Nanobody mutations against a small ubiquitin-related modifier

The nanobody covered the edge of a beta sheet and the side of a neighbouring helix on its target, the small ubiquitin-related modifier from Thalictroideae. This surface mixed hydrophobic and basic residues, and the binder reached it mainly through CDR3. All structures and binding effects described here were computed, and none was measured.

Target sequence: MSEAADDDHIKLKIKDQNGKEMFFRIKRTTELGKVIKTYCDRQAMDPKIVRFFCDGQRIRGSETPAELDMDDDVEIDAMIHQTGG

Starting nanobody: QVQLQESGGGLVQAGGSLRLSCAVSGSSDYIIRMDWYRQAPGKQRELVASLPPGAGAIYADSVKGRFTITRDNAKNTVYLQMNSLKPEDTAVYYCHAEFLGEDDPDIILLYWGQGTQVTVSS

Predicted complex (target, then binder):
Amino acid sequence: MSEAADDDHIKLKIKDQNGKEMFFRIKRTTELGKVIKTYCDRQAMDPKIVRFFCDGQRIRGSETPAELDMDDDVEIDAMIHQTGG
Amino acid sequence: QVQLQESGGGLVQAGGSLRLSCAVSGSSDYIIRMDWYRQAPGKQRELVASLPPGAGAIYADSVKGRFTITRDNAKNTVYLQMNSLKPEDTAVYYCHAEFLGEDDPDIILLYWGQGTQVTVSS
Repeated sequence: MSEAADDDHIKLKIKDQNGKEMFFRIKRTTELGKVIKTYCDRQAMDPKIVRFFCDGQRIRGSETPAELDMDDDVEIDAMIHQTGG
Repeated sequence: QVQLQESGGGLVQAGGSLRLSCAVSGSSDYIIRMDWYRQAPGKQRELVASLPPGAGAIYADSVKGRFTITRDNAKNTVYLQMNSLKPEDTAVYYCHAEFLGEDDPDIILLYWGQGTQVTVSS
């Protein structure tokens, strides 16, 4: 697909409940928590109220794309999580 | 906040020329590379031209010798000069950019423009 030297990178998107997307490229060894932090900072979101899922499984942050065997163009869902109430 | 704004698309006869522009606004992040993609109806989006870091421009075989990508760093703008246009060049053209995240250099942010239509009539 890509002819650049990015064999050790993957592209991923984070999609919110409104369908808004943010796109990233990271190394397969990068902790997903770094992407989540960047996403929350750029979206002005409190990370304590948002959860992230890939194929219905929660991503907590210490995982890497390599550990989860993620393919290129993977989609992560960001969902507002209601605490208490 | 970050926006990629394409302009310069339109209707043109075969053999004609168009110059597309893509202006980047709303970011202080360092721009690593800028690219043009296109998507014809019923087809997947494909790379047309790329300005990677530290290397010369890269072109799809179908546009080599006819298209030229250039960048004006002072304006944060990339251009696509399209000459000798053919009906098969008809597509929505998208600007794409990669930014080095200011917060974390391990994170590369990718942005897409909304696209500009190019229609080449025979």

Residues are numbered sequentially along each chain, with no antibody numbering scheme. Each round mutated the reference, meaning the best binder so far, and was compared with it.

1. D104W+I107Q+I108T changed three CDR3 positions. Binder D104 had grazed target K34, I107 had nestled among target F24, K34, V35 and T38, and I108 had lain against target R25, sharing a backbone hydrogen bond with it. The predicted consequence for complex formation was a large loss. No reliable pose emerged, so the new contacts were unknown. Making two hydrophobic residues polar was a plausible cause, though the tryptophan could also have contributed.

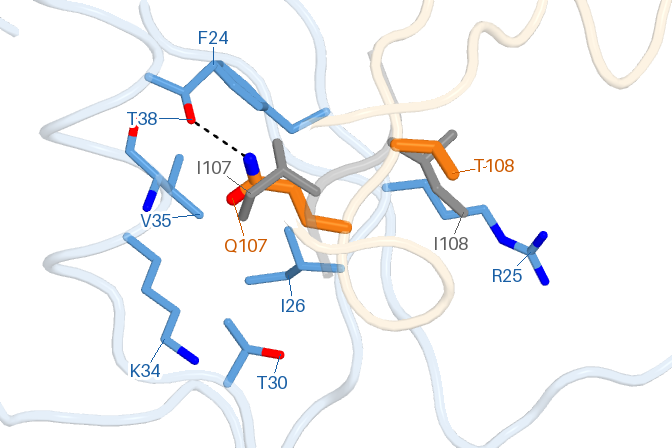
I107Q+I108T near target F24, R25, K34, V35 and T38, with old side chains in gray, new ones in orange and target residues in blue. The close-ups each come from a single predicted structure, whose polar contacts are dashed; the text follows the consensus of the predictions, so the two can differ.

2. D106S+I107V+L110V shortened three side chains. Binder D106 had formed a salt bridge with target K34, I107 had sat between sheet and helix, and L110 had touched target K11, F23, F24 and R25. With these mutations, binding would probably be about the same, and the reference stayed. S106 lost the bridge, V107 kept its neighbours and added target I26, and V110 retained target F23 and F24, including a backbone bond to F23. Smaller hydrophobic residues seemed tolerable, and the bridge dispensable in this combination.

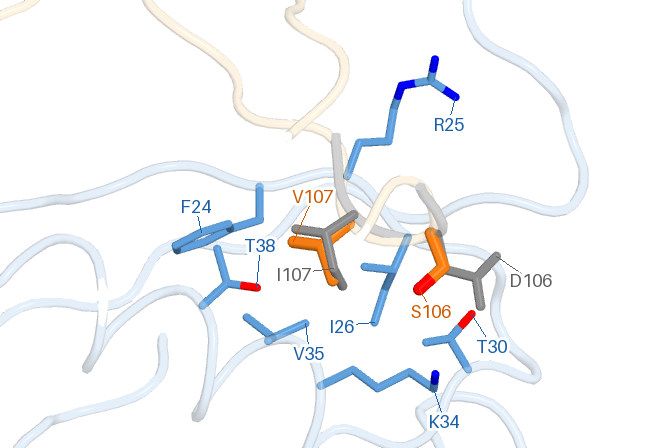
I107V+D106S near target F24, I26, T30, K34, V35 and T38.

3. I108T alone replaced the isoleucine lying along target R25. Binding was predicted to weaken. T108 kept both the contact and the backbone bond with R25, but binder D106 switched from target K34 to K27, and I107 traded target T38 for I26. Threonine is beta-branched like isoleucine but polar, so hydrophobicity here may have helped to seat the loop.

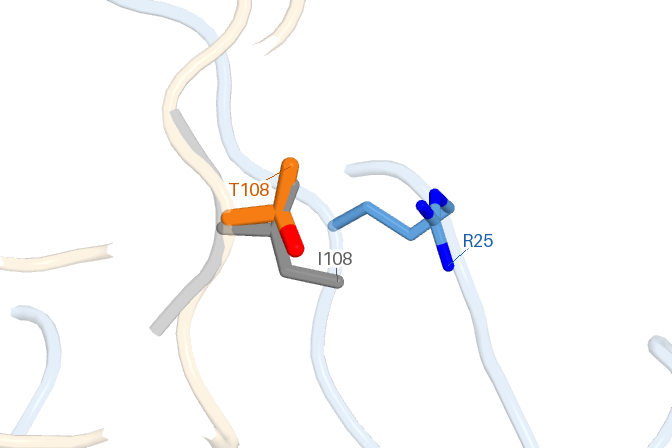
I108T beside target R25.

4. E98D shortened the acid that formed a salt bridge with target R25. Carrying it, the nanobody was probably no different a binder from the reference, and the mutation was dropped. D98 still made the bridge, suggesting that either length could bring a negative charge close enough.

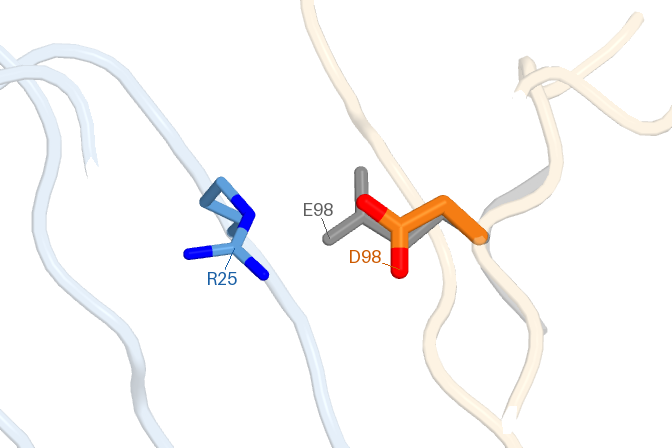
E98D beside target R25.

5. D106E lengthened the acid paired with target K34. The mutant was expected to grip the target about as tightly as the reference, which was retained. E106 preserved the salt bridge, presumably because the flexible lysine could accommodate an extra methylene.

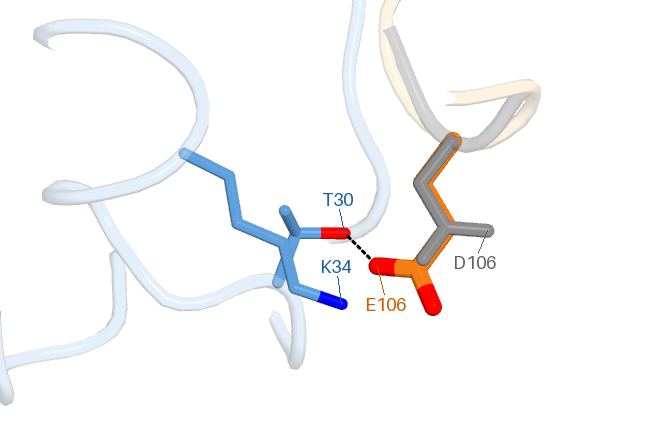
D106E near target T30 and K34.

6. I108L substituted an isomer for the isoleucine against target R25. The computed result was a loss in binding. L108 kept the R25 contacts, while binder D106 lost its bridge to target K34 and other loop residues picked up target K37, I26 and M22. Since leucine is also hydrophobic, shape probably mattered too: branching at the beta carbon favors the extended backbone used in strand pairing.

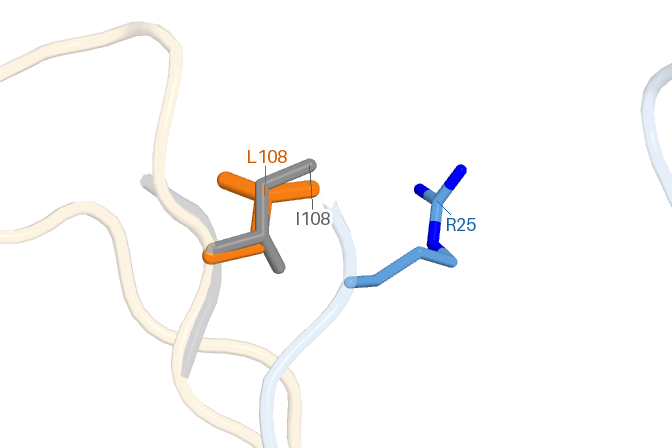
I108L beside target R25.

7. E102D+D103E+I107T altered two acids and an isoleucine. Binder E102 had brushed target R42, D103 had lain near the like charge of target D41, and I107 had contacted target F24 and the helix. Binding would probably be severely compromised. D102 bridged to R42 but approached D41, and E103 had no stable partner. T107 touched target F24 and I26 but let go of K34, V35 and T38. A polar group in that hydrophobic groove was the likeliest cause, although it was not tested alone.

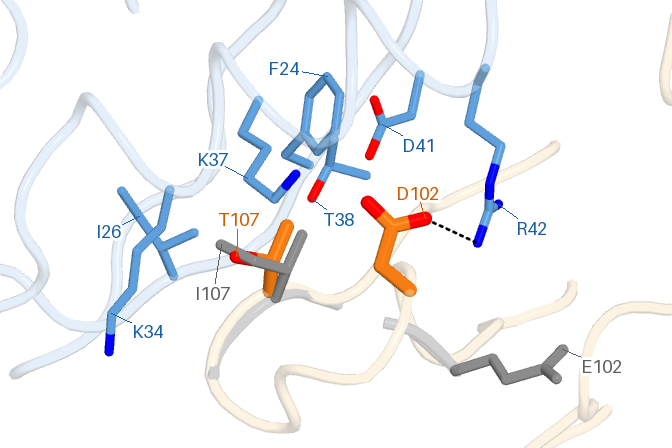
I107T+E102D near target F24, I26, K34, T38, D41 and R42.

8. E98Q+G101N+I108R replaced two partners of target R25, along with a glycine that had skimmed target R42. The modelled association weakened. Q98 lost the salt bridge, while N101 hydrogen-bonded to target T38 and R42. R108 kept the backbone bond and reached target H9, but placed a positive charge beside R25. Exchanging attraction for repulsion there may have outweighed the new hydrogen bonds.

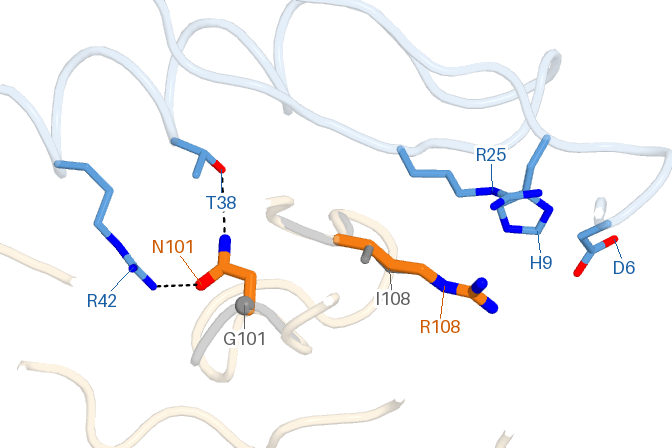
I108R+G101N near target H9, R25, T38 and R42.

9. E98K+D103E+Y111F changed the acid paired with target R25, the acid near target D41, and a tyrosine in light contact with target M22 and R42. The nanobody was probably a far weaker binder than the reference. It could not be placed on the target with confidence, leaving no contacts to explain the result. Charge reversal beside R25 was a reasonable suspect, as the other two mutations were conservative.

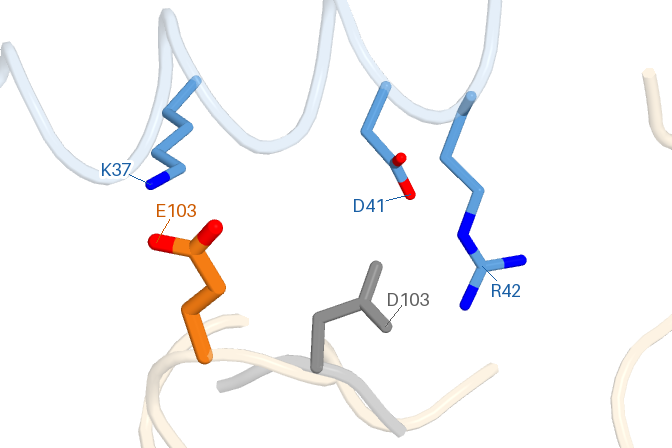
D103E near target K37, D41 and R42.

10. D103F+D106N+L109F removed the acids near target D41 and K34 and enlarged a leucine that had rested on target F24. The predicted grip was much looser than that of the reference. F103 found no lasting contact and N106 lost the salt bridge, while F109 spread across target M22, F24, T38 and R42. Wider contact was thus no guarantee of improvement. The ring may have fitted poorly, or losing two acids may have reduced attraction to this basic surface.

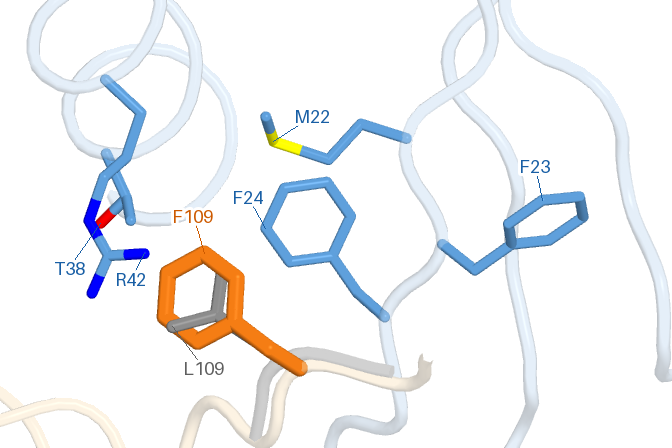
L109F near target M22, F23, F24, T38 and R42.

11. D104G+L110F+Y111W introduced a glycine and two larger side chains. Binder D104 had only grazed target K34, as Y111 had M22 and R42, whereas L110 had lain across target K11, F23, F24 and R25. The computed effect on complex formation was a loss. G104 made no persistent contact, F110 kept the leucine's partners, and W111 brushed target E21. These contacts offered little explanation, though added bulk or loop flexibility could have been responsible.

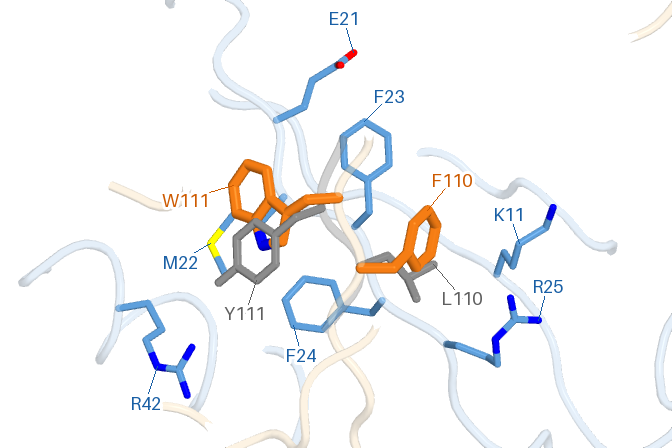
L110F+Y111W near target K11, E21, M22, F23, F24 and R25.

12. G101N+I107V+I108V changed the glycine near target R42, the isoleucine between target F24 and the helix, and the isoleucine along target R25. Binding would probably be improved, and this design became the reference. N101 hydrogen-bonded to target T38 and R42, V107 held the groove and added target I26, and V108 preserved the R25 contacts. The valines kept a hydrophobic, beta-branched character, which may have let the new hydrogen bonds pay off, but no mutation could be credited individually.

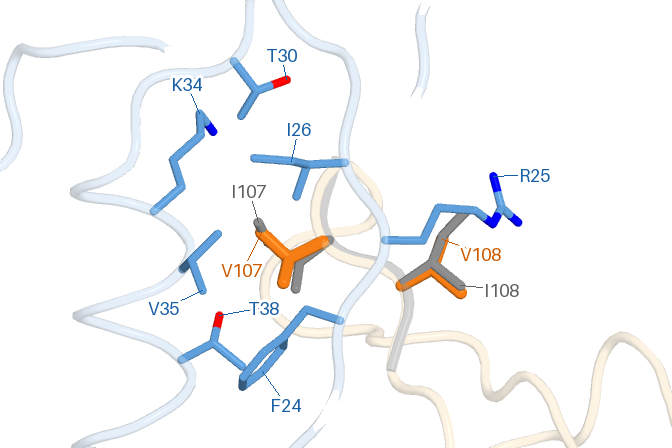
I107V+I108V near target F24, R25, I26, K34, V35 and T38.

13. L109M replaced the leucine on target F24 with a more flexible side chain. Binding was predicted to persist essentially unchanged, so leucine stayed. M109 also reached target M22, T38 and R42. Any benefit from that reach may have been offset by the cost of ordering the methionine.

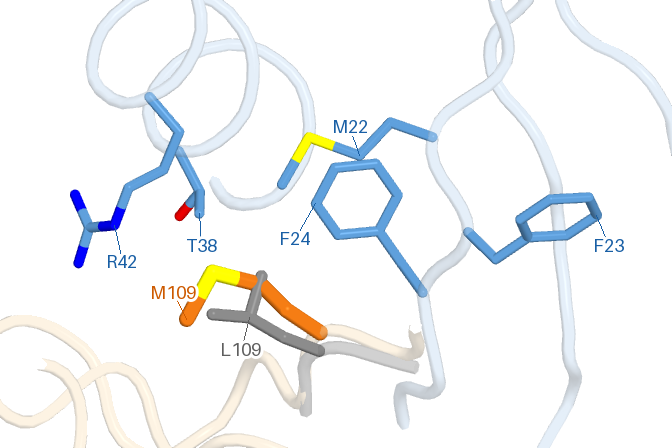
L109M near target M22, F23, F24, T38 and R42.

14. N101G+L109I+L110F removed the asparagine bonded to target T38 and R42 and changed both leucines lying on the target strand around F24. The nanobody was probably a weaker binder than the reference. G101 lost the hydrogen bonds, I109 touched target M22, F24, T38 and R42, and F110 gained no partners. Binder D104 also lost a salt bridge to target K34. The missing polar contacts were a plausible cause, though F110 had also appeared in the predicted loss of round 11.

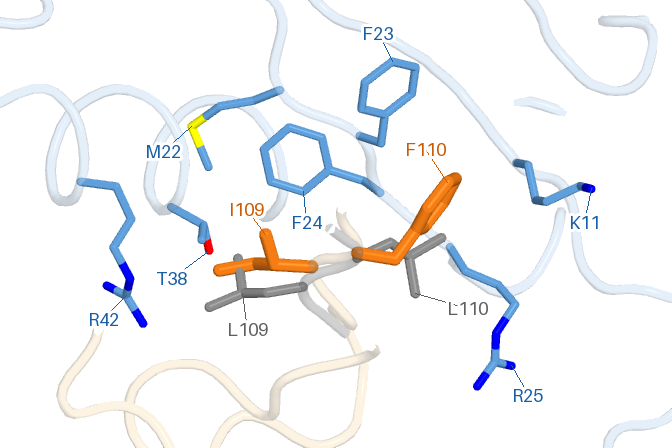
L110F+L109I near target K11, M22, F23, F24, R25, T38 and R42.

15. E102K reversed the charge of a residue that had no steady contact with the target. The mutant was expected to grip more tightly and became the reference. K102 only skimmed target R42, while binder L109 gained contact with target T38. The lysine's own contacts did not explain the gain, particularly beside another positive charge, so an indirect effect on loop shape was possible.

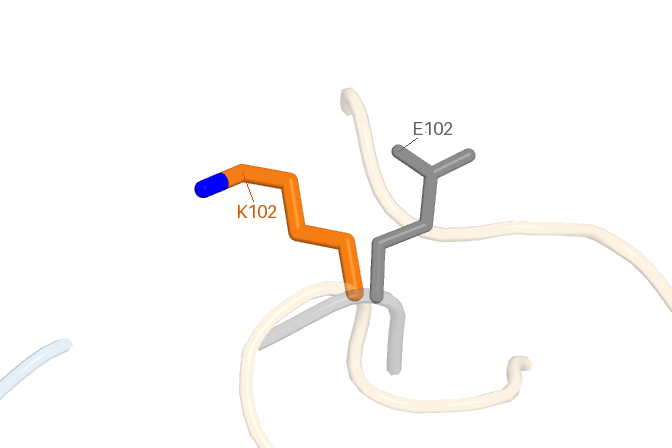
E102K, with no target residue close enough to be drawn.

16. K102T+D106N+L110T put neutral polar residues at three positions. Binder K102 had brushed target R42, D106 had leaned on target K34 and bridged to it, and L110 had covered target K11, F23, F24 and R25. A large loss in binding was predicted. T102 had no stable contact, N106 lost the bridge, and T110 kept only its backbone bond to F23. Since a design with similarly sized V110 and no bridge at 106 had held its own in round 2, lost hydrophobic contact at 110 probably contributed.

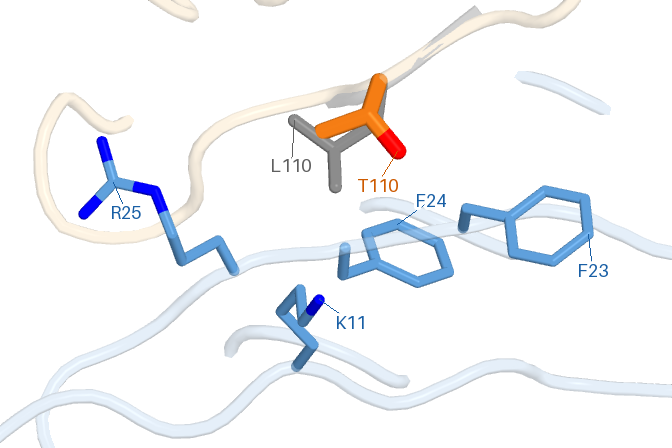
L110T near target K11, F23, F24 and R25.

17. V107A trimmed the valine seated against target F24, I26, K34 and T38. Binding would probably be greatly impaired, and the reference stayed. A107 made only glancing contacts around the groove, and binder L109 lost target T38, although D103 gained a salt bridge to target R42. A single methyl group was apparently too small to fill the space.

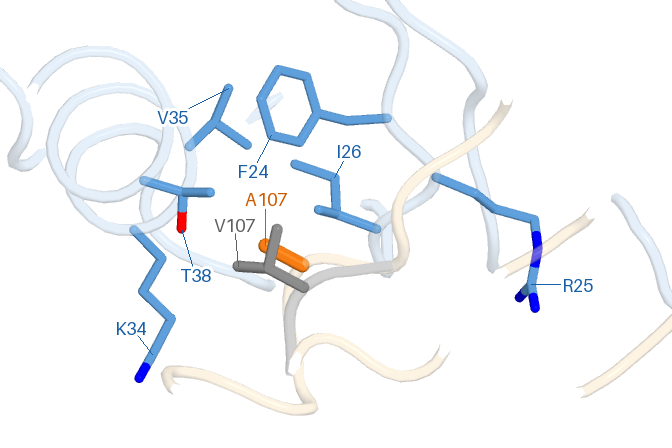
V107A near target F24, R25, I26, K34, V35 and T38.

The best design overall came from round 15 and carried G101N+E102K+I107V+I108V. It was predicted to bind better than the starting nanobody, and its interface was modelled with confidence.

Final nanobody: QVQLQESGGGLVQAGGSLRLSCAVSGSSDYIIRMDWYRQAPGKQRELVASLPPGAGAIYADSVKGRFTITRDNAKNTVYLQMNSLKPEDTAVYYCHAEFLNKDDPDVVLLYWGQGTQVTVSS

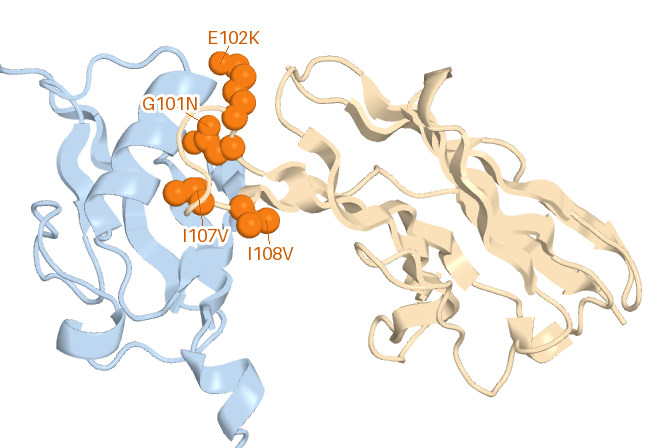
The final complex, with the target in pale blue, the binder in pale orange and the side chains that differ from the start as orange spheres.

The predictions favored a hydrophobic CDR3 stretch paired with the target's sheet through backbone bonds from binder 108 to target R25 and from binder 110 to target F23. Position 107 needed valine or isoleucine to fill the groove between target F24 and the helix. Position 108 did best with a side chain both hydrophobic and beta-branched. Leucine or methionine suited 109, and leucine suited 110, where valine was tolerated in one combination.

Around this core, the favored design had binder D29 paired with target R42, an acid at 98 with target R25, and D104 and D106 with target K34, while N101 hydrogen-bonded to target T38 and R42. Either acid served at 98 or 106, and lysine was preferred to glutamate at 102 for unclear reasons. The predictions argued most directly against alanine at 107 and threonine or leucine at 108. On the weaker evidence of combined mutations, they also discouraged polar residues at 107 or 110, phenylalanine at 109 or 110, and positive charge beside target R25.